Researcher: The target is the GGDEF domain of the Escherichia coli diguanylate cyclase DosC, and the binder is a nanobody, numbered sequentially along its chain.

Target: TPLSVLIIDVDKFKEINDTWGHNTGDEILRKVSQAFYDNVRSSDYVFRYGGDEFIIVLTEASENETLRTAERIRSRVEKTKLKAANGEDIALSLSIGAAMFNGHPDYERLIQIADEALYIAKRRGRNRVELWKA

Starting nanobody: EVQLVESGGGLVQPGGSLTLSCAASGSTISTYNMAWYRQAPGKKRELVAGILVNGLKLYMDSVKGRFTISRDNAKNSVYLQMNSLRAEDTAVYYCAANKKNVIGPEVDPDYWGQGTLVTVSS

Co-folded model of the target and the binder:
């Protein structure tokens, strides 16, 4: 059964917190989390741990479904309107690294590959999806 | 319906090890996603490690390579092996069970344990 892992970072989250404060950062994480919940099935997993990093596990997802879901999430967040306390718009985007399960029993390896893909997404300009097969 | 009881906390020197246990009763945990959270004084509760129904293990970056989560469905228990402990690991550690496949600060688990204190003193 196909399985994909997405590792997701909120772009420039530290910079946003430094500029607008922790309350704004918390609101961003809530809105981003809602974008995840709205775009996954009940059988999929959404994990948030550590600051601005999330892991999504898509069960029974093909390569095309994985890319579409990741891109829907990225696009939803890119289009999300968030205003700072002083009324200024805050631009949001995500970098997403994805890896597909290759029948290998080592889930830790799958997460490692997704993390490497995330690193490349950030190097290639952020606000993008990178999918790597193991 | 599910009751969770943590044990194994205590005082330990930096670099030391502890094993936390979470014994469940009332219902089997085999269909639950299980997790350990921690809350240090003055800090928000945060996810430390999770183990999904399908066996996938997830760790916060600061504990990767040092902590290992495991479950034993036959004993209806979850464990957290903590090695190479640091002062910043000092916190109350909570076991949590959730049927929902969503875990985060905006989503409450279905059940919490009472917590067990881990103190790492230099």
């Amino acid at each position: 059964t196909p399985l994909s892992v997405l590792i997701i970072d909120v772009d420039k989250f530290k910079e946003i917190n430094d500029t607008w404060g922790h309350n704004t950062g918390d609101e961003i994480l809530r809105k981003v989390s809602q974008a995840f919940y709205d775009n996954v099935r009940s059988s999929d997993y959404v994990f948030r741990y550590g600051g601005d990093e999330f892991i999504i596990v898509l069960t029974e997802a093909s390569e095309n479904e994985t890319l579409r879901t990741a891109e829907r999430i990225r696009s939803r967040v890119e289009k999300t309107k968030l205003k700072a306390a002083n009324g200024e718009d805050i631009a949001l985007s995500l970098s997403i690294g994805a890896a597909m399960f290759n029948g290998h029993p080592d889930y830790e390896r799958l997460i490692q590959i997704a993390d490497e893909a995330l690193y490349i997404a950030k190097r290639r300009g952020r606000n993008r999806v990178e999918l790597w097969k193991a | 319906e599910v009751q969770l009881v943590e044990s194994g906390g205590g005082l330990v020197q930096p670099g030391g090890s502890l094993t936390l246990s979470c014994a469940a009763s009332g219902s089997t945990i085999s269909t639950y996603n299980m997790a350990w959270y921690r809350q240090a004084p003055g800090k928000k509760r945060e996810l430390v490690a999770g183990i999904l129904v399908n066996g996938l293990k997830l760790y916060m970056d600061s504990v990767k390579g040092r902590f290992t989560i495991s479950r034993d469905n036959a004993k209806n228990s979850v464990y957290l092996q903590m090695n190479s402990l640091r002062a910043e690991d000092t916190a109350v550690y909570y076991c949590a069970a959730n049927k929902k496949n969503v875990i985060g600060p905006e989503v409450d688990p279905d059940y919490w344990g009472q917590g067990t204190l881990v103190t790492v003193s230099s």

What is the site like?

Modeller: It centres on a target strand bearing Tyr45, Val46, Phe47 and Arg48, with Tyr49 just beyond and Tyr37 and Tyr107 on nearby helices. The nanobody's CDR3 hydrogen-bonds to that strand's backbone, while CDR2 covers its aromatic rings. Every structure and outcome here comes from a prediction model, with no laboratory measurement.

Researcher: Taking the starting nanobody as the template, is its L58M mutation deleterious to binding?

Modeller: No, it is predicted to be neutral. Methionine at this CDR2 position keeps leucine's contacts with target Phe47 and Ile55 and adds Tyr49, but neighbouring contacts are both gained and lost. The template stays.

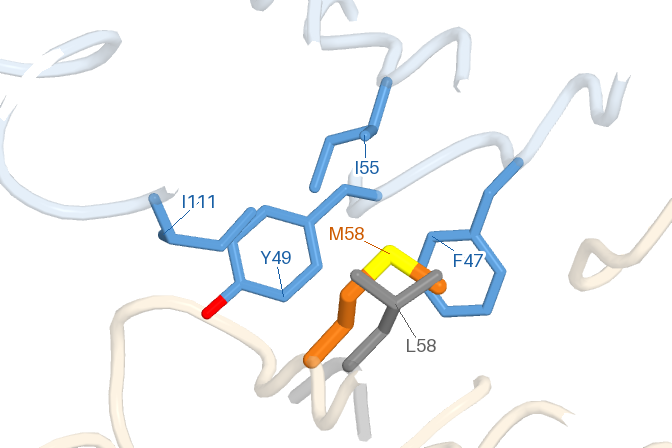
L58M beside target Phe47, Tyr49 and Ile55, with the old side chain gray, the new one orange and target residues blue. Each close-up shows one of several predicted models, with close polar atoms joined by dashes; the text follows the consensus of the predictions, so the two can differ.

Researcher: Would L58W with I103L hurt how the nanobody sticks?

Modeller: No, likely no real effect in the model, so neither is kept. Tryptophan also reaches target Tyr49, though binder Leu47 loses target Phe47. In CDR3, Leu103 preserves isoleucine's backbone hydrogen bonds to target Val46 and Arg48 and its contact with Phe47.

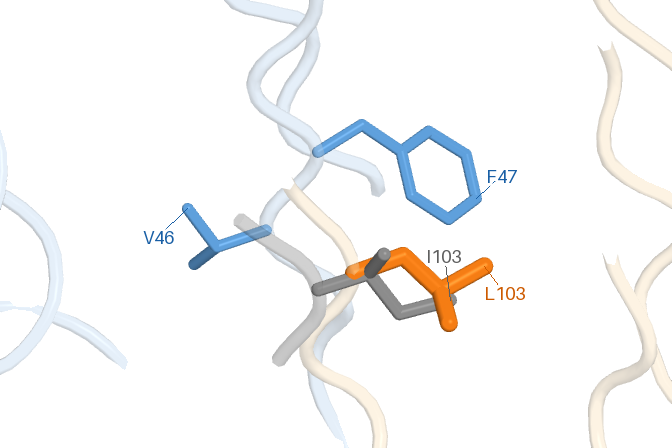
I103L beside target Val46 and Phe47.

Researcher: Does binding survive L52P with P105D intact?

Modeller: Yes, predicted binding is about the same. Proline at CDR2 position 52 keeps target Tyr45 but loses Phe47, and CDR3's Asp105 only grazes target Arg48, where proline rested. New contacts, including a hydrogen bond from binder Lys64 to target Tyr49, may compensate. The template is unchanged.

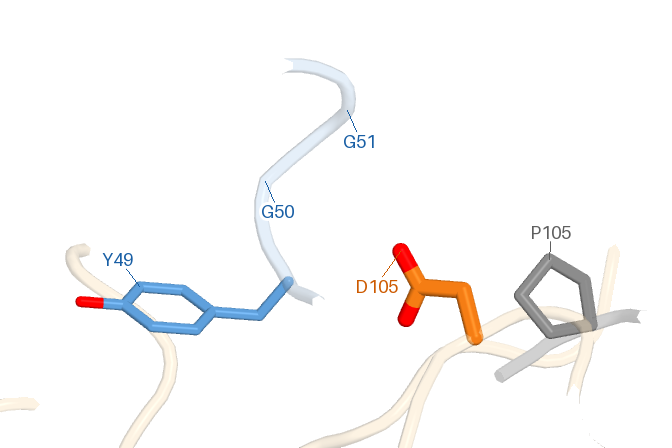
P105D near target Tyr49, Gly50 and Gly51, with the old binder overlaid on the new pose.

Researcher: What is the net effect of L56I with I103L?

Modeller: A slight predicted gain, and this variant becomes the template. Ile56 in CDR2 retains target Val57 and Tyr107 and adds Leu3, perhaps extending the hydrophobic patch. Leu103 repeats isoleucine's contacts, though this pair alone cannot assign the credit.

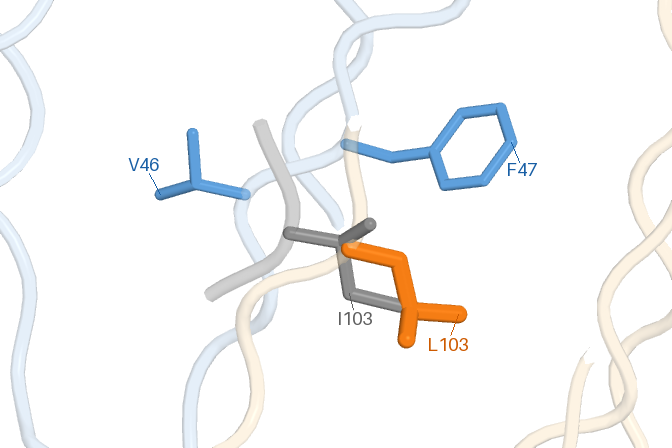
I103L against target Val46 and Phe47.

Researcher: Would a V53H variant lose grip on the target?

Modeller: No, its modelled grip stays about the same. This CDR2 valine hardly reaches target Tyr45, whereas histidine lies against it and forms a hydrogen bond. That bond may merely replace one with water. Valine stays.

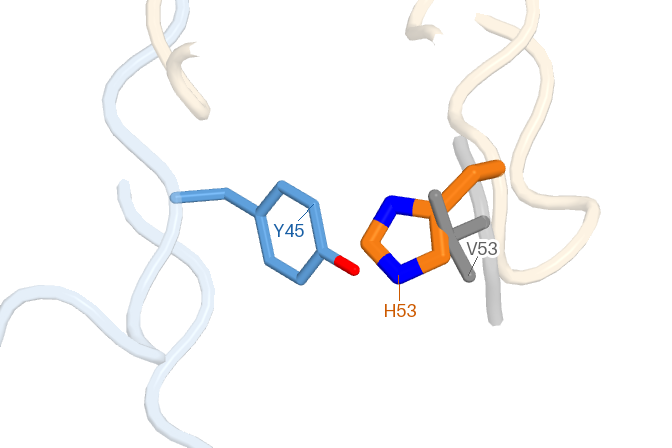
V53H beside target Tyr45.

Researcher: Does the G104E variant retain less affinity than the template?

Modeller: Yes, it is predicted to retain less, and is dropped. Glycine in CDR3 only skims target Arg48, while glutamate rests against it and hydrogen-bonds to Tyr37. However, binder Leu103 loses its backbone bond to target Arg48, suggesting that the pairing depends on glycine's small size or flexibility.

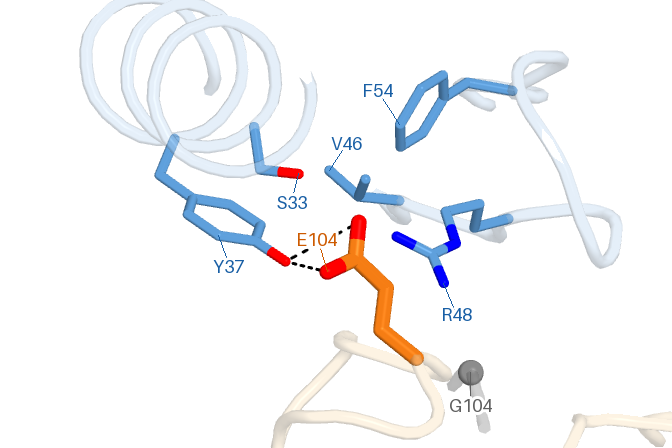
G104E among target Ser33, Tyr37, Val46, Arg48 and Phe54.

Researcher: Is E106D deleterious to binding?

Modeller: No, it is computed to be neutral and is not kept. The shorter CDR3 side chain preserves the negative charge and the salt bridge to target Arg48. Binder Asp61 gains a hydrogen bond to target Tyr49 without evident benefit.

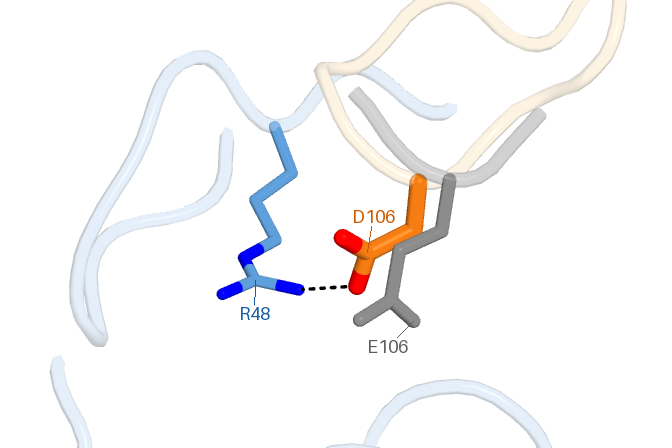
E106D beside target Arg48.

Researcher: Would the reversal L103I hurt how the binder sticks?

Modeller: No, no real effect is expected, and Leu103 stays. Both isomers touch target Phe47 and make the same backbone bonds. This suggests that L56I supplies the slight gain of the earlier pair.

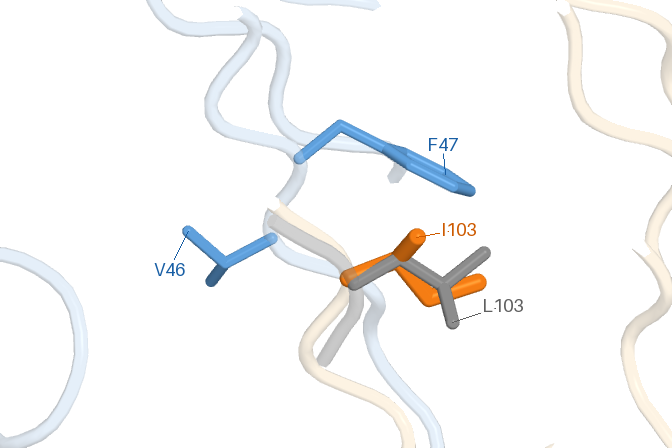
L103I beside target Val46 and Phe47.

Researcher: Does binding survive N54I with V102Y intact?

Modeller: Yes, and it is predicted to improve, making this the template. Ile54 in CDR2 meets target Tyr45 as asparagine did, but with a nonpolar surface. Tyr102 in CDR3 keeps valine's contact with target Tyr37 and also reaches Val46. Either or both could help by burying more hydrophobic surface.

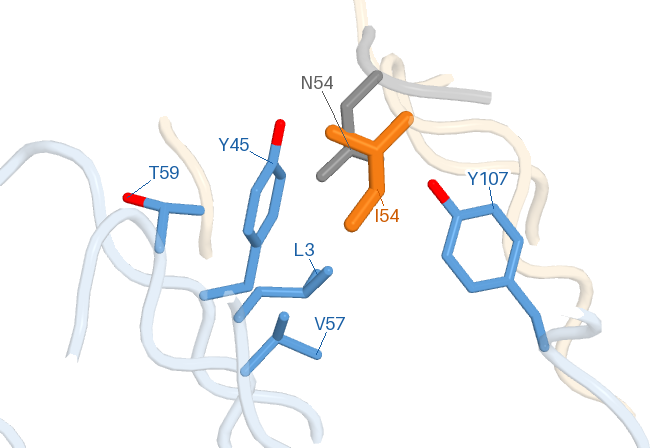
N54I near target Leu3, Tyr45, Val57 and Tyr107.

Researcher: What is the net effect of E106D on this template?

Modeller: A slight gain in predicted binding, so it is carried forward. Either acid forms the salt bridge with target Arg48, and the contacts do not explain why a previously neutral mutation now helps.

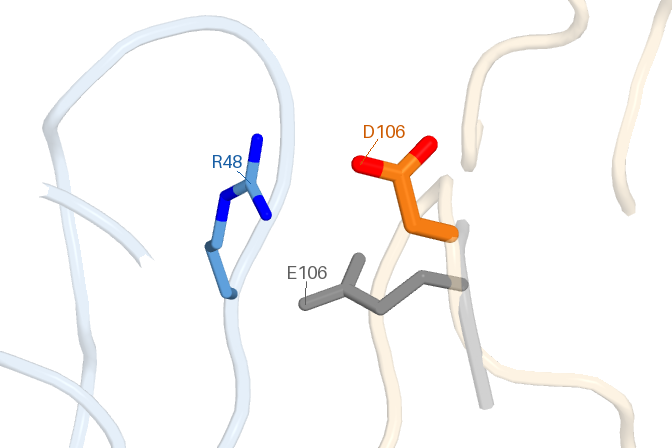
E106D next to target Arg48.

Researcher: Would a variant with L58W alone lose grip?

Modeller: Yes, its modelled grip loosens, so the template stands. Leucine here contacts only target Phe47, while tryptophan adds Tyr49 and Ile55. Framework Leu47 on the binder loses target Phe47, perhaps crowded out, but that also happens in the earlier neutral pair, so it cannot be the whole explanation.

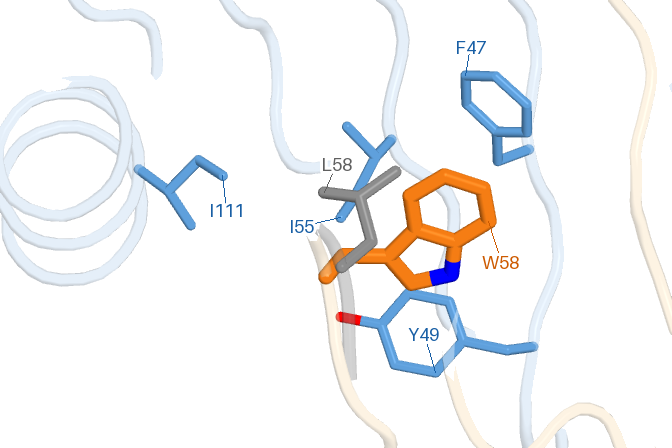
L58W among target Phe47, Tyr49, Ile55 and Ile111.

Researcher: Does the variant with L58I and Y102W retain less affinity?

Modeller: Yes, its predicted affinity is lower, and neither is kept. Ile58 still meets target Phe47, and Trp102 still meets target Tyr37 and Val46, while binder Asn33 loses target Tyr45. The altered branching or larger ring may fit less well, but the contacts do not say which.

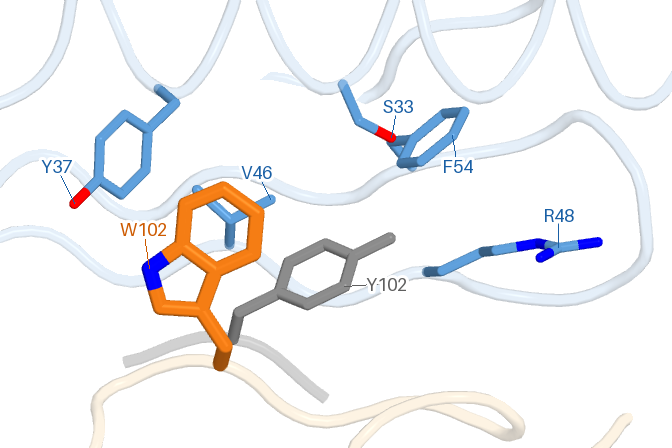
Y102W among target Ser33, Tyr37, Val46, Arg48 and Phe54.

Researcher: Is Y59W with G104Y deleterious?

Modeller: Yes, severely so in the prediction, and both are dropped. Binder position 59, in CDR2, trades a faint contact with target Tyr49 for one with Glu108. Tyr104 only brushes target Phe47 instead of Arg48, and binder Tyr102 loses target Val46. As with G104E, replacing glycine may disturb CDR3, although Y59W could share the blame.

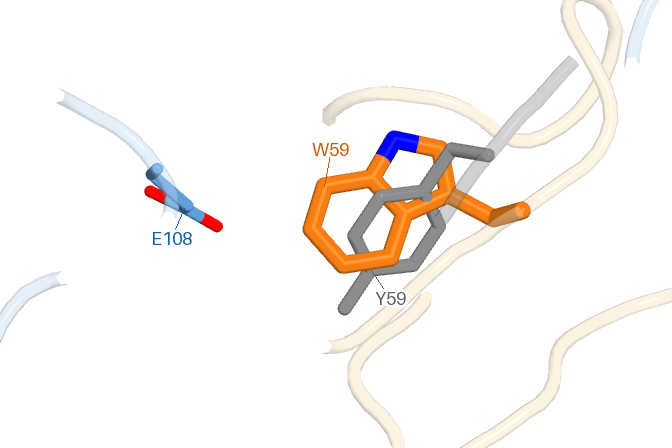
Y59W beside target Glu108.

Researcher: Would L58W with Y59V hurt how the binder sticks?

Modeller: No, it is predicted to help slightly, and becomes the template. The pose shifts, and Trp58 keeps target Phe47, adds Tyr49 and hydrogen-bonds to the backbone of Arg48. Val59, like tyrosine, scarcely meets target Tyr49. Since L58W alone is unfavourable on the same template, the smaller neighbour may let tryptophan settle differently.

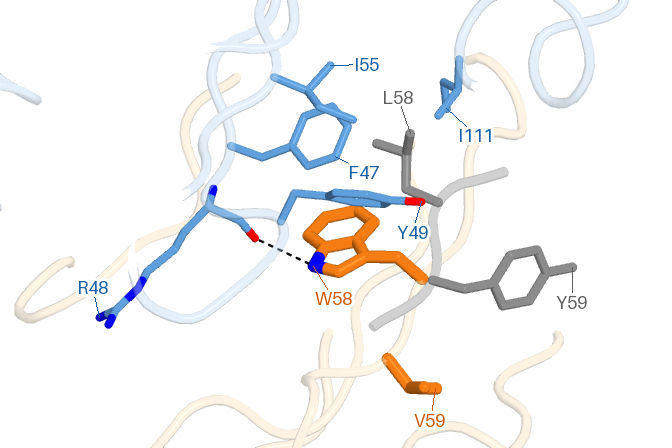
L58W and Y59V near target Phe47, Arg48 and Tyr49.

Researcher: Does binding survive L52V intact?

Modeller: Yes, and predicted binding improves, so it is kept. Valine touches target Tyr45 and Phe47 just as leucine does. A compact side chain may suit the shifted pose, though the contacts reveal no difference.

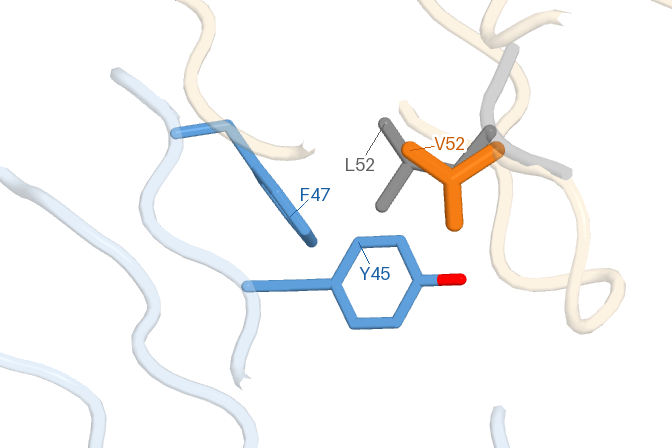
L52V beside target Tyr45 and Phe47.

Researcher: Which design is best overall?

Modeller: The one carrying L52V, N54I, L56I, L58W, Y59V, V102Y, I103L and E106D. Its predicted binding is far better than the starting nanobody's, with moderate confidence in the interface.

Its sequence: EVQLVESGGGLVQPGGSLTLSCAASGSTISTYNMAWYRQAPGKKRELVAGIVVIGIKWVMDSVKGRFTISRDNAKNSVYLQMNSLRAEDTAVYYCAANKKNYLGPDVDPDYWGQGTLVTVSS

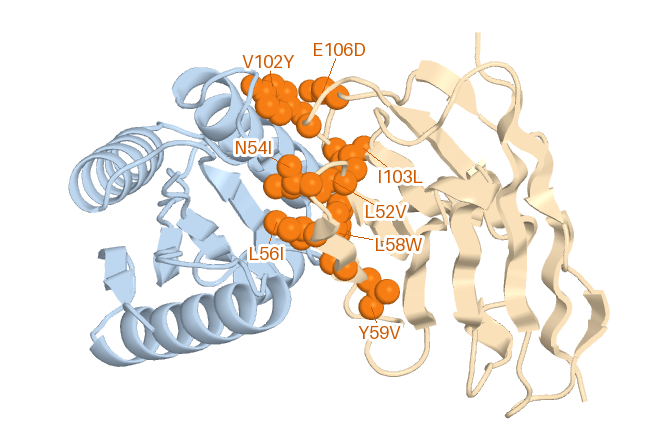
The whole final complex, with the target pale blue, the binder pale orange and side chains that differ from the start as orange spheres.

Researcher: What does this target want from a binder?

Modeller: The predictions favor hydrophobic CDR2 side chains over the target's aromatic rings. Binder Val52, Ile54 and Ile56 together cover target Tyr45, Phe47 and Tyr107. Binder Trp58 spans target Phe47 and Tyr49, but brings a gain only alongside Val59.

In CDR3, they favor keeping the backbone pairing of Asn101 and Leu103 with the target strand at Val46 and Arg48, with isoleucine serving equally at 103. Binder Tyr102 lays an aromatic ring against target Tyr37, Val40 and Val46. Binder Lys44 supplies a positive partner for target Asp26. The short acid at binder position 106 is slightly favored, though it ends up against target Arg30, without its earlier salt bridge to Arg48.

The predictions argue against large side chains in place of binder Gly104, and against combining L58I with Y102W. Extra contacts alone are a poor guide here, and a mutation's effect can change with the template.